User: What surface of the target does the binder cover?

Advisor: The target is a PhoU domain-containing protein from a Candidatus Bathyarchaeota archaeon. A two-helix minibinder lies across a mostly helical face, where nonpolar side chains mix with charged ones. All structures and outcomes here are computed, not measured.

User: These are the sequences.

Target: MTEELRKVLSEIQTSLCSVTVSMRRCIDNGLETNIDNMDHLGQSLIVLADRFRNQLKELKHTVLTITLIEAGVSIRGRVSKMKRRGVLSEDIVFFDEVYSFIKLIEDSIASGEYYKELVKIYRGKLSEDLHTRI

Starting binder: MKTLEELEKKKAKIEKEILRLNDKIEKLLKIIYKNPDSKSAKKKVIKLKKKVIKGFDELEEVEKEIKKLEQ

A model of the two together, with the target as the first chain:
């Protein structure tokens, strides 16, 4: 692992920590008043993936790029739905699951085997459910 | 019976296919980001993800065979 890659992964982990803290606040303080903040968090994950995509081009790392974009797109898709129909209790459950998904990504980067953990996240039922439920 | 060289070639082919599929998924995800109501793009992502998952399963099996030869 190159020094550049280590710095990139550390910066991504720090950014994910910030996203999960903010996301927990949005959920706990009420989704209805935090819809735009939640959408911004989704956008920030996609920007993060795009910022470092060239450093993440190898197979081990492209899974990280895809999972970050998946999380961001899932947030934005649900936000769009909530704006159309209003916020329902099931939306709280959805964002709790997305929060958990992002936490798993963050924790996988911290682990000594982050590639294997990311592949587990990518194939897991949580990732599959996010796509079918947006 | 496959040699180590044959297994390494198979591994490389599977890895290349996974990378190709992930590139397609990323492009589709960016389309969905711009239009989150696009059911067509979402269906394509689901189909491609299933192929990627199968690719990782095949990769895992090839890596097990390589490990047996390298013990």
């Amino acid at each position: 692992m190159t020094e550049e890659l280590r710095k990139v992964l550390s910066e991504i982990q720090t950014s994910l920590c910030s996203v999960t803290v903010s996301m927990r606040r949005c959920i706990d303080n009420g989704l209805e008043t935090n819809i735009d903040n939640m959408d911004h968090l989704g956008q920030s994950l996609i920007v993060l993936a795009d910022r470092f995509r060239n450093q993440l081009k190898e197979l081990k790392h492209t899974v990280l790029t895809i999972t970050l974009i998946e999380a961001g797109v899932s947030i934005r898709g649900r936000v769009s739905k909530m704006k159309r129909r209003g916020v329902l209790s099931e939306d709280i459950v959805f964002f709790d699951e997305v929060y958990s998904f992002i936490k798993l990504i963050e924790d996988s980067i911290a682990s000594g085997e982050y590639y294997k953990e990311l592949v587990k996240i990518y194939r897991g039922k949580l990732s599959e459910d996010l796509h079918t439920r947006i | 019976m496959k040699t180590l060289e044959e297994l390494e070639k198979k591994k490389a082919k599977i890895e290349k296919e996974i990378l190709r599929l992930n590139d397609k998924i990323e492009k589709l995800l960016k389309i969905i980001y711009k239009n989150p109501d696009s059911k067509s793009a979402k269906k394509k992502v689901i189909k491609l993800k299933k192929k990627v998952i199968k690719g990782f399963d095949e990769l895992e099996e090839v890596e097990k065979e390589i490990k047996k030869l390298e013990q």

Each step changes the best design so far and is compared with it. What do Leu29Val and Tyr33Glu do in the binder's first helix?

Advisor: Leu29 rests on target Ile69 and Glu70, and Tyr33 on target Ile46, Val73 and Arg76. Computed binding goes down. Val29 keeps its partners, while Glu33 forms a salt bridge with Arg76 but leaves Ile46. Charge may be a poor replacement for the ring, though either substitution could be responsible.

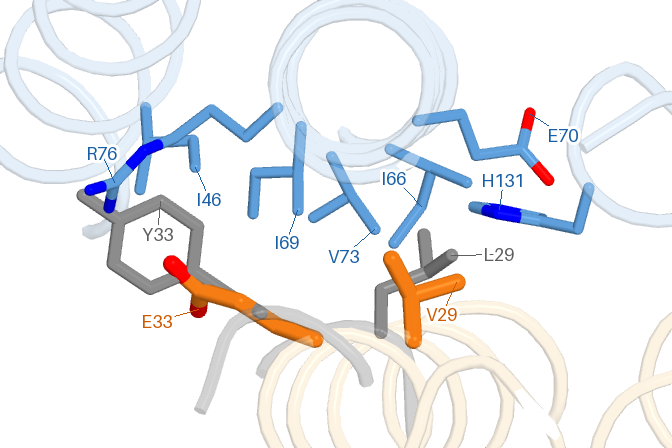
Leu29Val and Tyr33Glu near target Ile46, Ile69 and Arg76, with old side chains gray, new ones orange and target residues blue. Each close-up shows one of several predicted models, with close polar atoms joined by dashes; a bond that most other predictions lack is treated as absent in the text.

User: What about Glu26His?

Advisor: Glu26 touches target Ile66 and Ile69 and pairs with Arg53, but sits near the similarly charged Asp50. The score is about level, so Glu26 stays. Histidine hydrogen-bonds to Arg53, and relief from repulsion may offset the lost salt bridge.

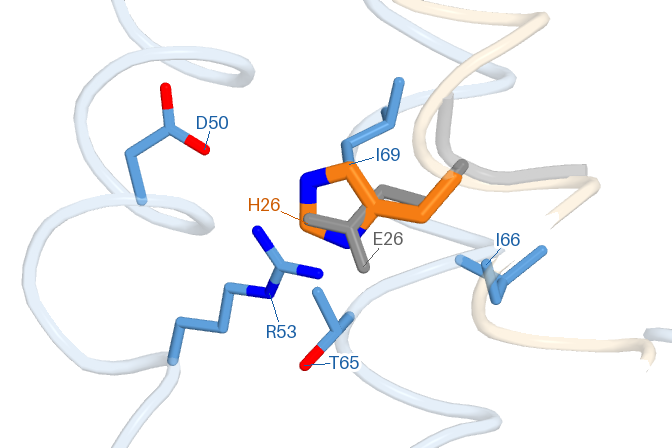
Glu26His beside target Asp50, Arg53 and Ile69.

User: And Ile18Phe?

Advisor: Ile18 leans on target Leu59. Predicted binding hardly moves, and isoleucine remains. The ring only grazes target Thr62 and Tyr115, so its bulk apparently adds little.

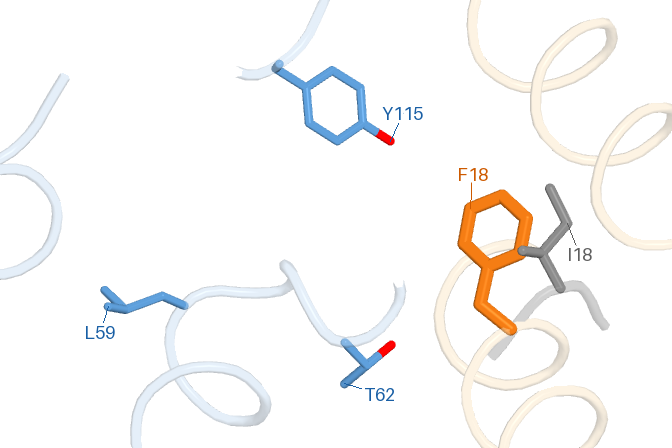
Ile18Phe near target Leu59, Thr62 and Tyr115.

User: Suppose Glu26Ile comes with Tyr33Phe?

Advisor: Glu26 lies between target Asp50, Arg53, Ile66 and Ile69, while Tyr33 covers Ile46, Val73 and Arg76. The modelled interaction gets stronger, and both carry forward. Ile26 lies against target Thr65, Ile66 and Ile69, while Phe33 adds Gly42, Gln43 and Gly72. Glycines leave room for a ring, so closer nonpolar packing is plausible, but the credit cannot be divided.

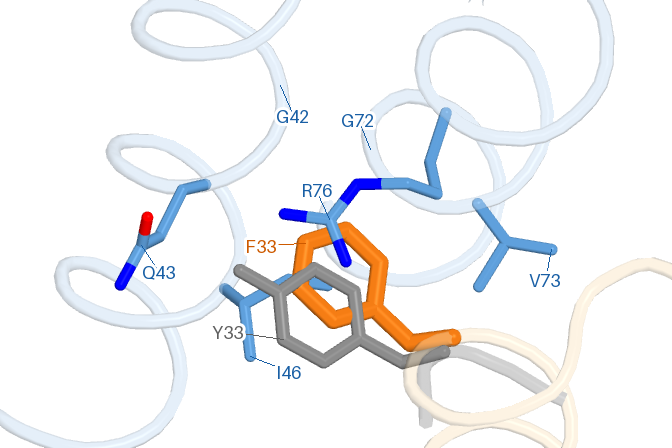
Tyr33Phe among target Gly42, Ile46, Gly72, Val73 and Arg76.

User: What does Glu60Met do in the second helix?

Advisor: Glu60 just reaches target Arg123. The variant is inferior by the score. Methionine merely brushes target Val119, perhaps giving up charge attraction for little packing.

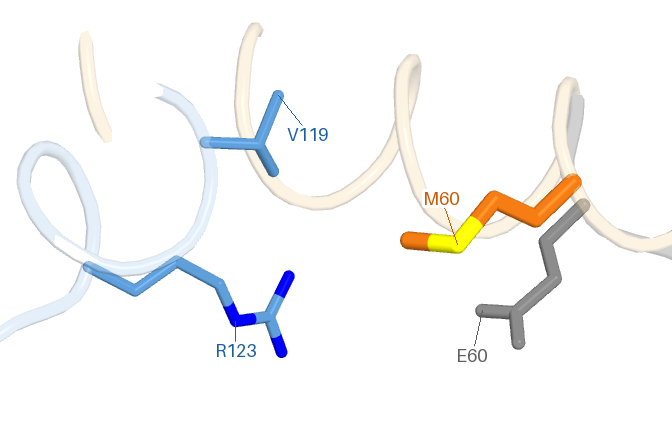
Glu60Met near target Val119 and Arg123.

User: How about Leu29Asn with Lys42Leu?

Advisor: Leu29 touches target Ile69, Glu70 and Val73, whereas Lys42 has no stable partner. Computed binding goes down sharply. Asn29 puts a polar amide against Ile69 and Val73, a likely cost, although Leu42, skimming target His131 and Ile134, may contribute.

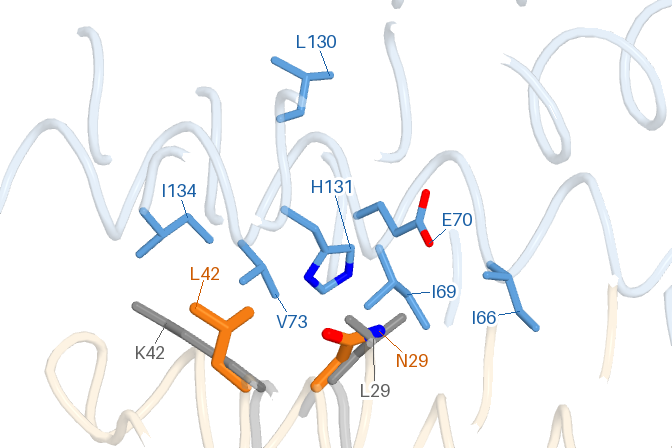
Leu29Asn and Lys42Leu near target Ile69, Val73, His131 and Ile134.

User: And Leu19Asn?

Advisor: Leu19, in the first helix, sits against target Leu59. The substitution is predicted to impair binding greatly. Asn19 scarcely reaches target Thr62, and binder Glu15 and Ile18 also lose Leu59, suggesting that this patch loosens in this design.

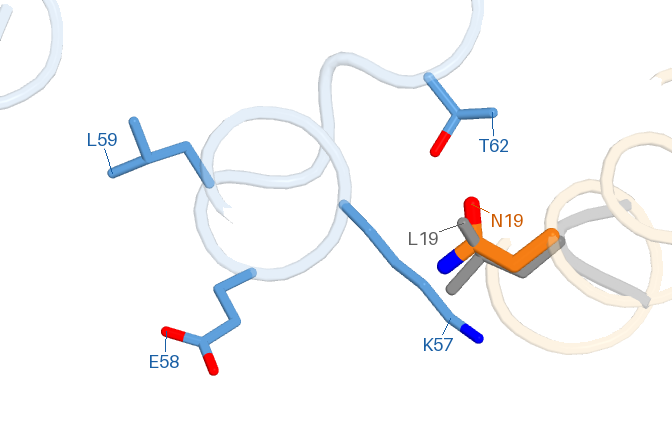
Leu19Asn near target Leu59 and Thr62.

User: What if Leu19Asn is paired with Phe33Tyr?

Advisor: Leu19 meets target Leu59, and Phe33 fills the site around target Gly42 and Gly72. The modelled interaction gets weaker. Asn19 again leaves Leu59, and Tyr33 loses Gln43 and both glycines. Leu19Asn alone costs more, so the drop cannot be pinned on tyrosine.

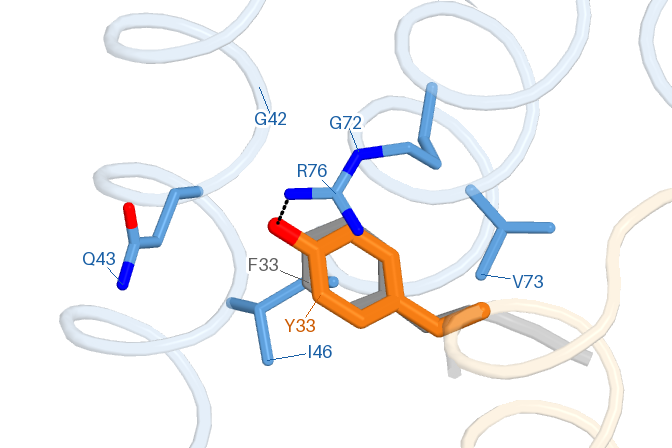
Phe33Tyr beside target Gly42, Gln43, Gly72 and Arg76.

User: What happens with Ile25Phe and Asp57Gln?

Advisor: Ile25 contacts target Ile66, and Asp57 forms a salt bridge with target Arg123. The pair is inferior by the score. Phe25 additionally reaches target Glu70, Tyr122 and His131, while Gln57 touches Arg123 without a charge, and binder Glu60 takes up the bridge. Crowding by the ring or the missing charge could be the cause.

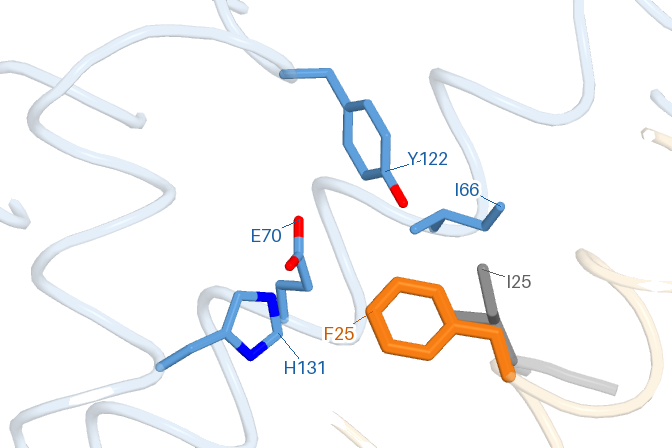
Ile25Phe among target Ile66, Glu70, Tyr122 and His131.

User: And Ile26His with Asp37Trp?

Advisor: Ile26 covers target Thr65, Ile66 and Ile69, and Asp37, in the binder's loop, pairs with target Arg84. The modelled interaction gets much weaker. His26 hydrogen-bonds to target Asp50 and Arg53 but leaves Thr65, and Trp37 only brushes Ser80 and Arg84. The new bonds seemingly cannot repay the lost packing, the lost salt bridge, or both.

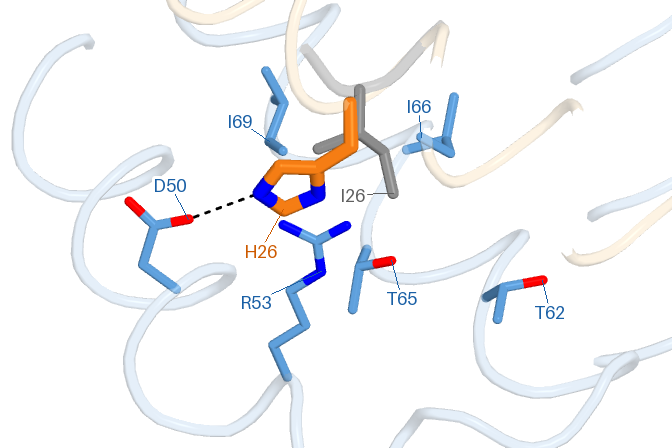
Ile26His near target Asp50, Arg53, Thr65 and Ile69.

User: What does Ile25Gln do?

Advisor: Ile25 touches only target Ile66. The substitution is predicted to improve binding and is kept. Gln25 lies against target Tyr122 and hydrogen-bonds to it, while binder Glu60 gains a salt bridge to Arg123. A flexible amide probably suits the tyrosine's hydroxyl.

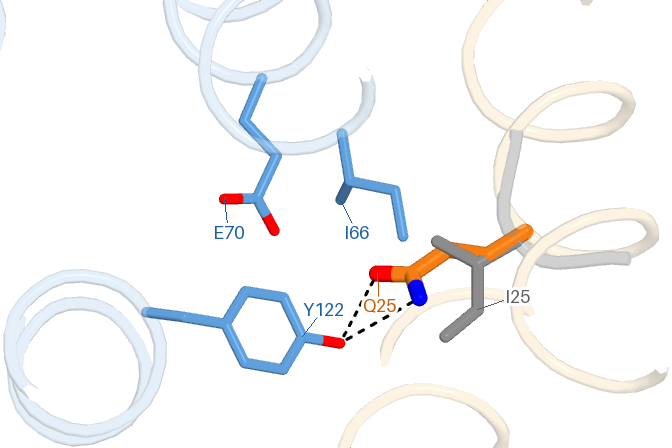
Ile25Gln beside target Ile66, Glu70 and Tyr122.

User: How do Lys43Ser and Ile53Pro fare?

Advisor: Both are in the second helix, where Lys43 has no lasting target contact and Ile53 rests on target Tyr122 and Arg123. Computed binding goes down. Ser43 also lacks a partner. Pro53 retains Tyr122 and has a backbone hydrogen bond to Arg123, but binder Glu60 loses its bridge. Proline may distort the helix, though it is not tried alone.

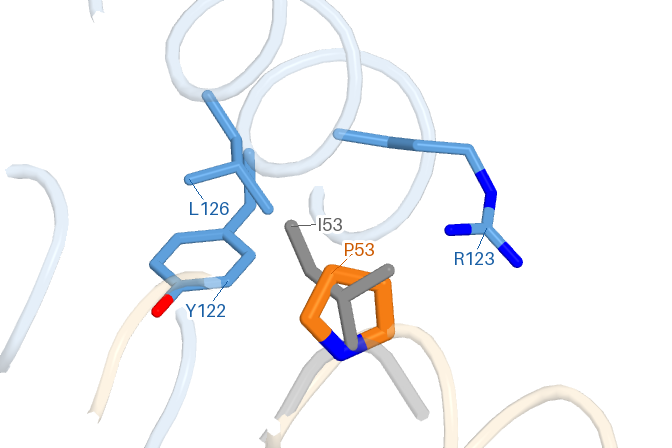
Ile53Pro near target Tyr122 and Arg123.

User: What about Asn22Leu with Ile53Asn?

Advisor: Asn22 hydrogen-bonds to target Thr62 and touches Ile66, while Ile53 lies on target Tyr122 and Arg123. This pair is superior by the score and joins the best design so far. Leu22 nestles against Thr62, Ile66 and Tyr122, and Asn53 hydrogen-bonds to target Arg123 and Glu128. Each seems matched to its surroundings, but their shares are unknown. Binder Leu19 also shifts from Leu59 to Thr62.

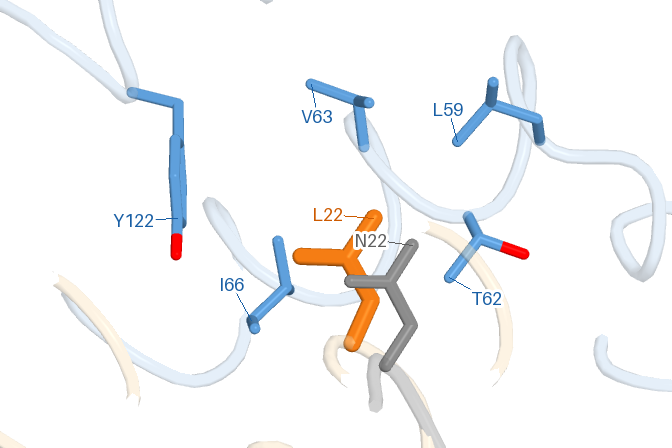
Asn22Leu among target Thr62, Ile66 and Tyr122.

User: And Lys68Glu with Glu70Leu, at the binder's end?

Advisor: Neither original residue holds a target contact. Computed binding is essentially unchanged, and neither substitution is kept. The replacements also stay clear of the target, which likely explains it.

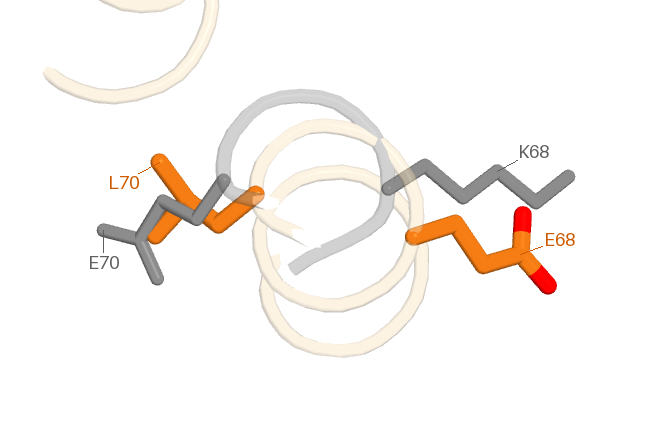
Lys68Glu and Glu70Leu, with no target residue close enough to draw.

User: What does Leu19Asn do in the present design?

Advisor: Leu19 now rests on target Thr62. The score is about the same, and leucine stays. Asn19 touches target Leu59 and hydrogen-bonds to Thr62 and the Lys57 backbone. These bonds, perhaps helped by binder Leu22 nearby, may compensate for a substitution that is costly in the earlier setting.

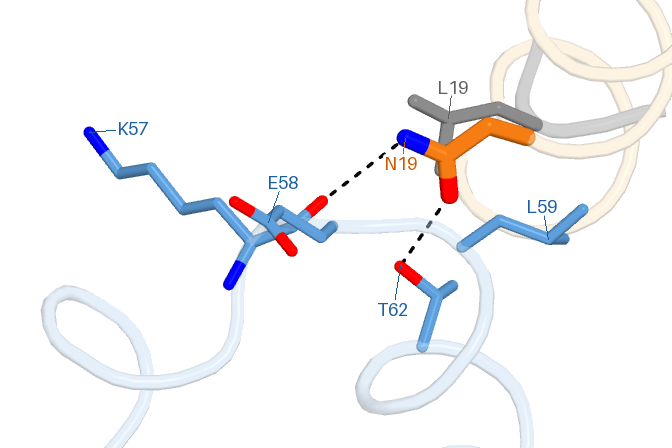
Leu19Asn near target Lys57, Leu59 and Thr62.

User: How about Ile32Asn with Phe56Leu?

Advisor: Ile32, in the first helix, touches target Val73, and Phe56, in the second, spans target Val119, Tyr122 and Arg123. Together the substitutions are predicted to impair binding severely. Asn32 loses its contact, Leu56 misses Val119, and binder Phe33 slips off both target glycines. Thinner nonpolar packing on either helix could account for it.

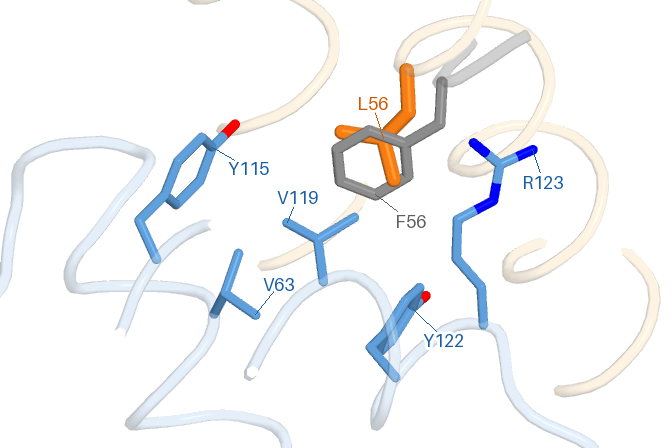
Phe56Leu beside target Val119, Tyr122 and Arg123.

User: And Asp23Asn?

Advisor: Asp23, in the first helix, only skims target Thr62. The modelled interaction holds steady, so aspartate remains. Asparagine makes the same faint contact, suggesting that charge matters little here.

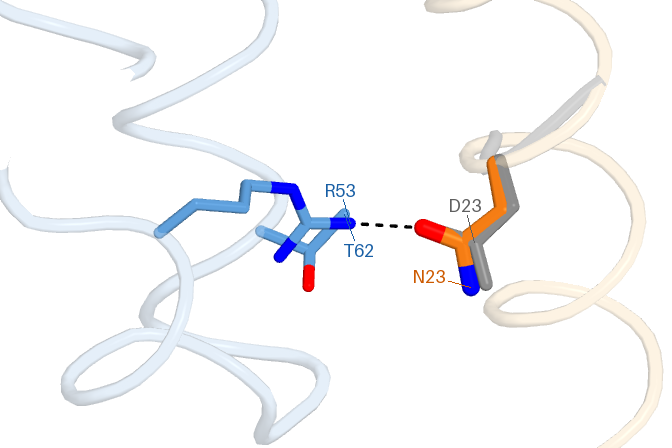
Asp23Asn near target Arg53 and Thr62.

User: Which design is best overall?

Advisor: The one carrying Asn22Leu, Ile25Gln, Glu26Ile, Tyr33Phe and Ile53Asn. It is far superior to the start by the score, and its interface is predicted with confidence.

Final binder: MKTLEELEKKKAKIEKEILRLLDKQIKLLKIIFKNPDSKSAKKKVIKLKKKVNKGFDELEEVEKEIKKLEQ

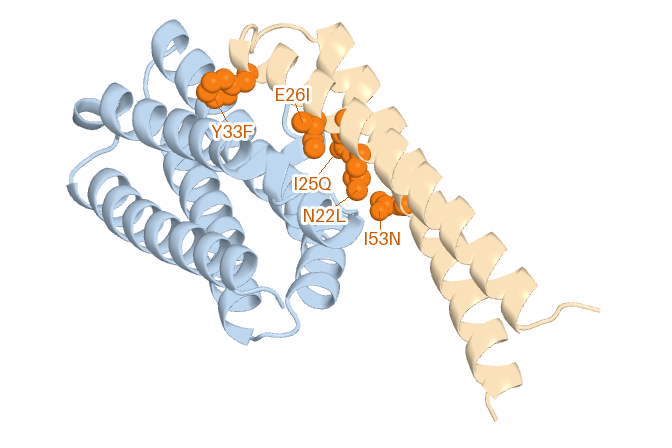
The final complex, with the target pale blue, the binder pale orange and the side chains that differ from the start as orange spheres.

User: So what does this target want from a binder?

Advisor: The predictions favor nonpolar side chains at binder positions 22, 26, 29 and 32, along target Thr62, Ile66, Ile69 and Val73. They also favor phenylalanine at 33, over the target's glycines, and at 56, against its Val119 and Tyr122.

Around that core they favor polar partners: Gln25 for target Tyr122, Asn53 for target Arg123 and Glu128, and acidic residues at 37 for target Arg84 and at 57 and 60 for Arg123. Binder Lys30 and Lys49 pair with target Asp50 and Glu70, though neither is varied.

They argue against polar or smaller residues at 29, 32 and 56, charge at 33, proline in the second helix, and removing those acids. Most of this evidence comes from paired substitutions; only Gln25 shows a predicted gain on its own. At position 19, tolerance for a polar residue appears to depend on the rest of the design.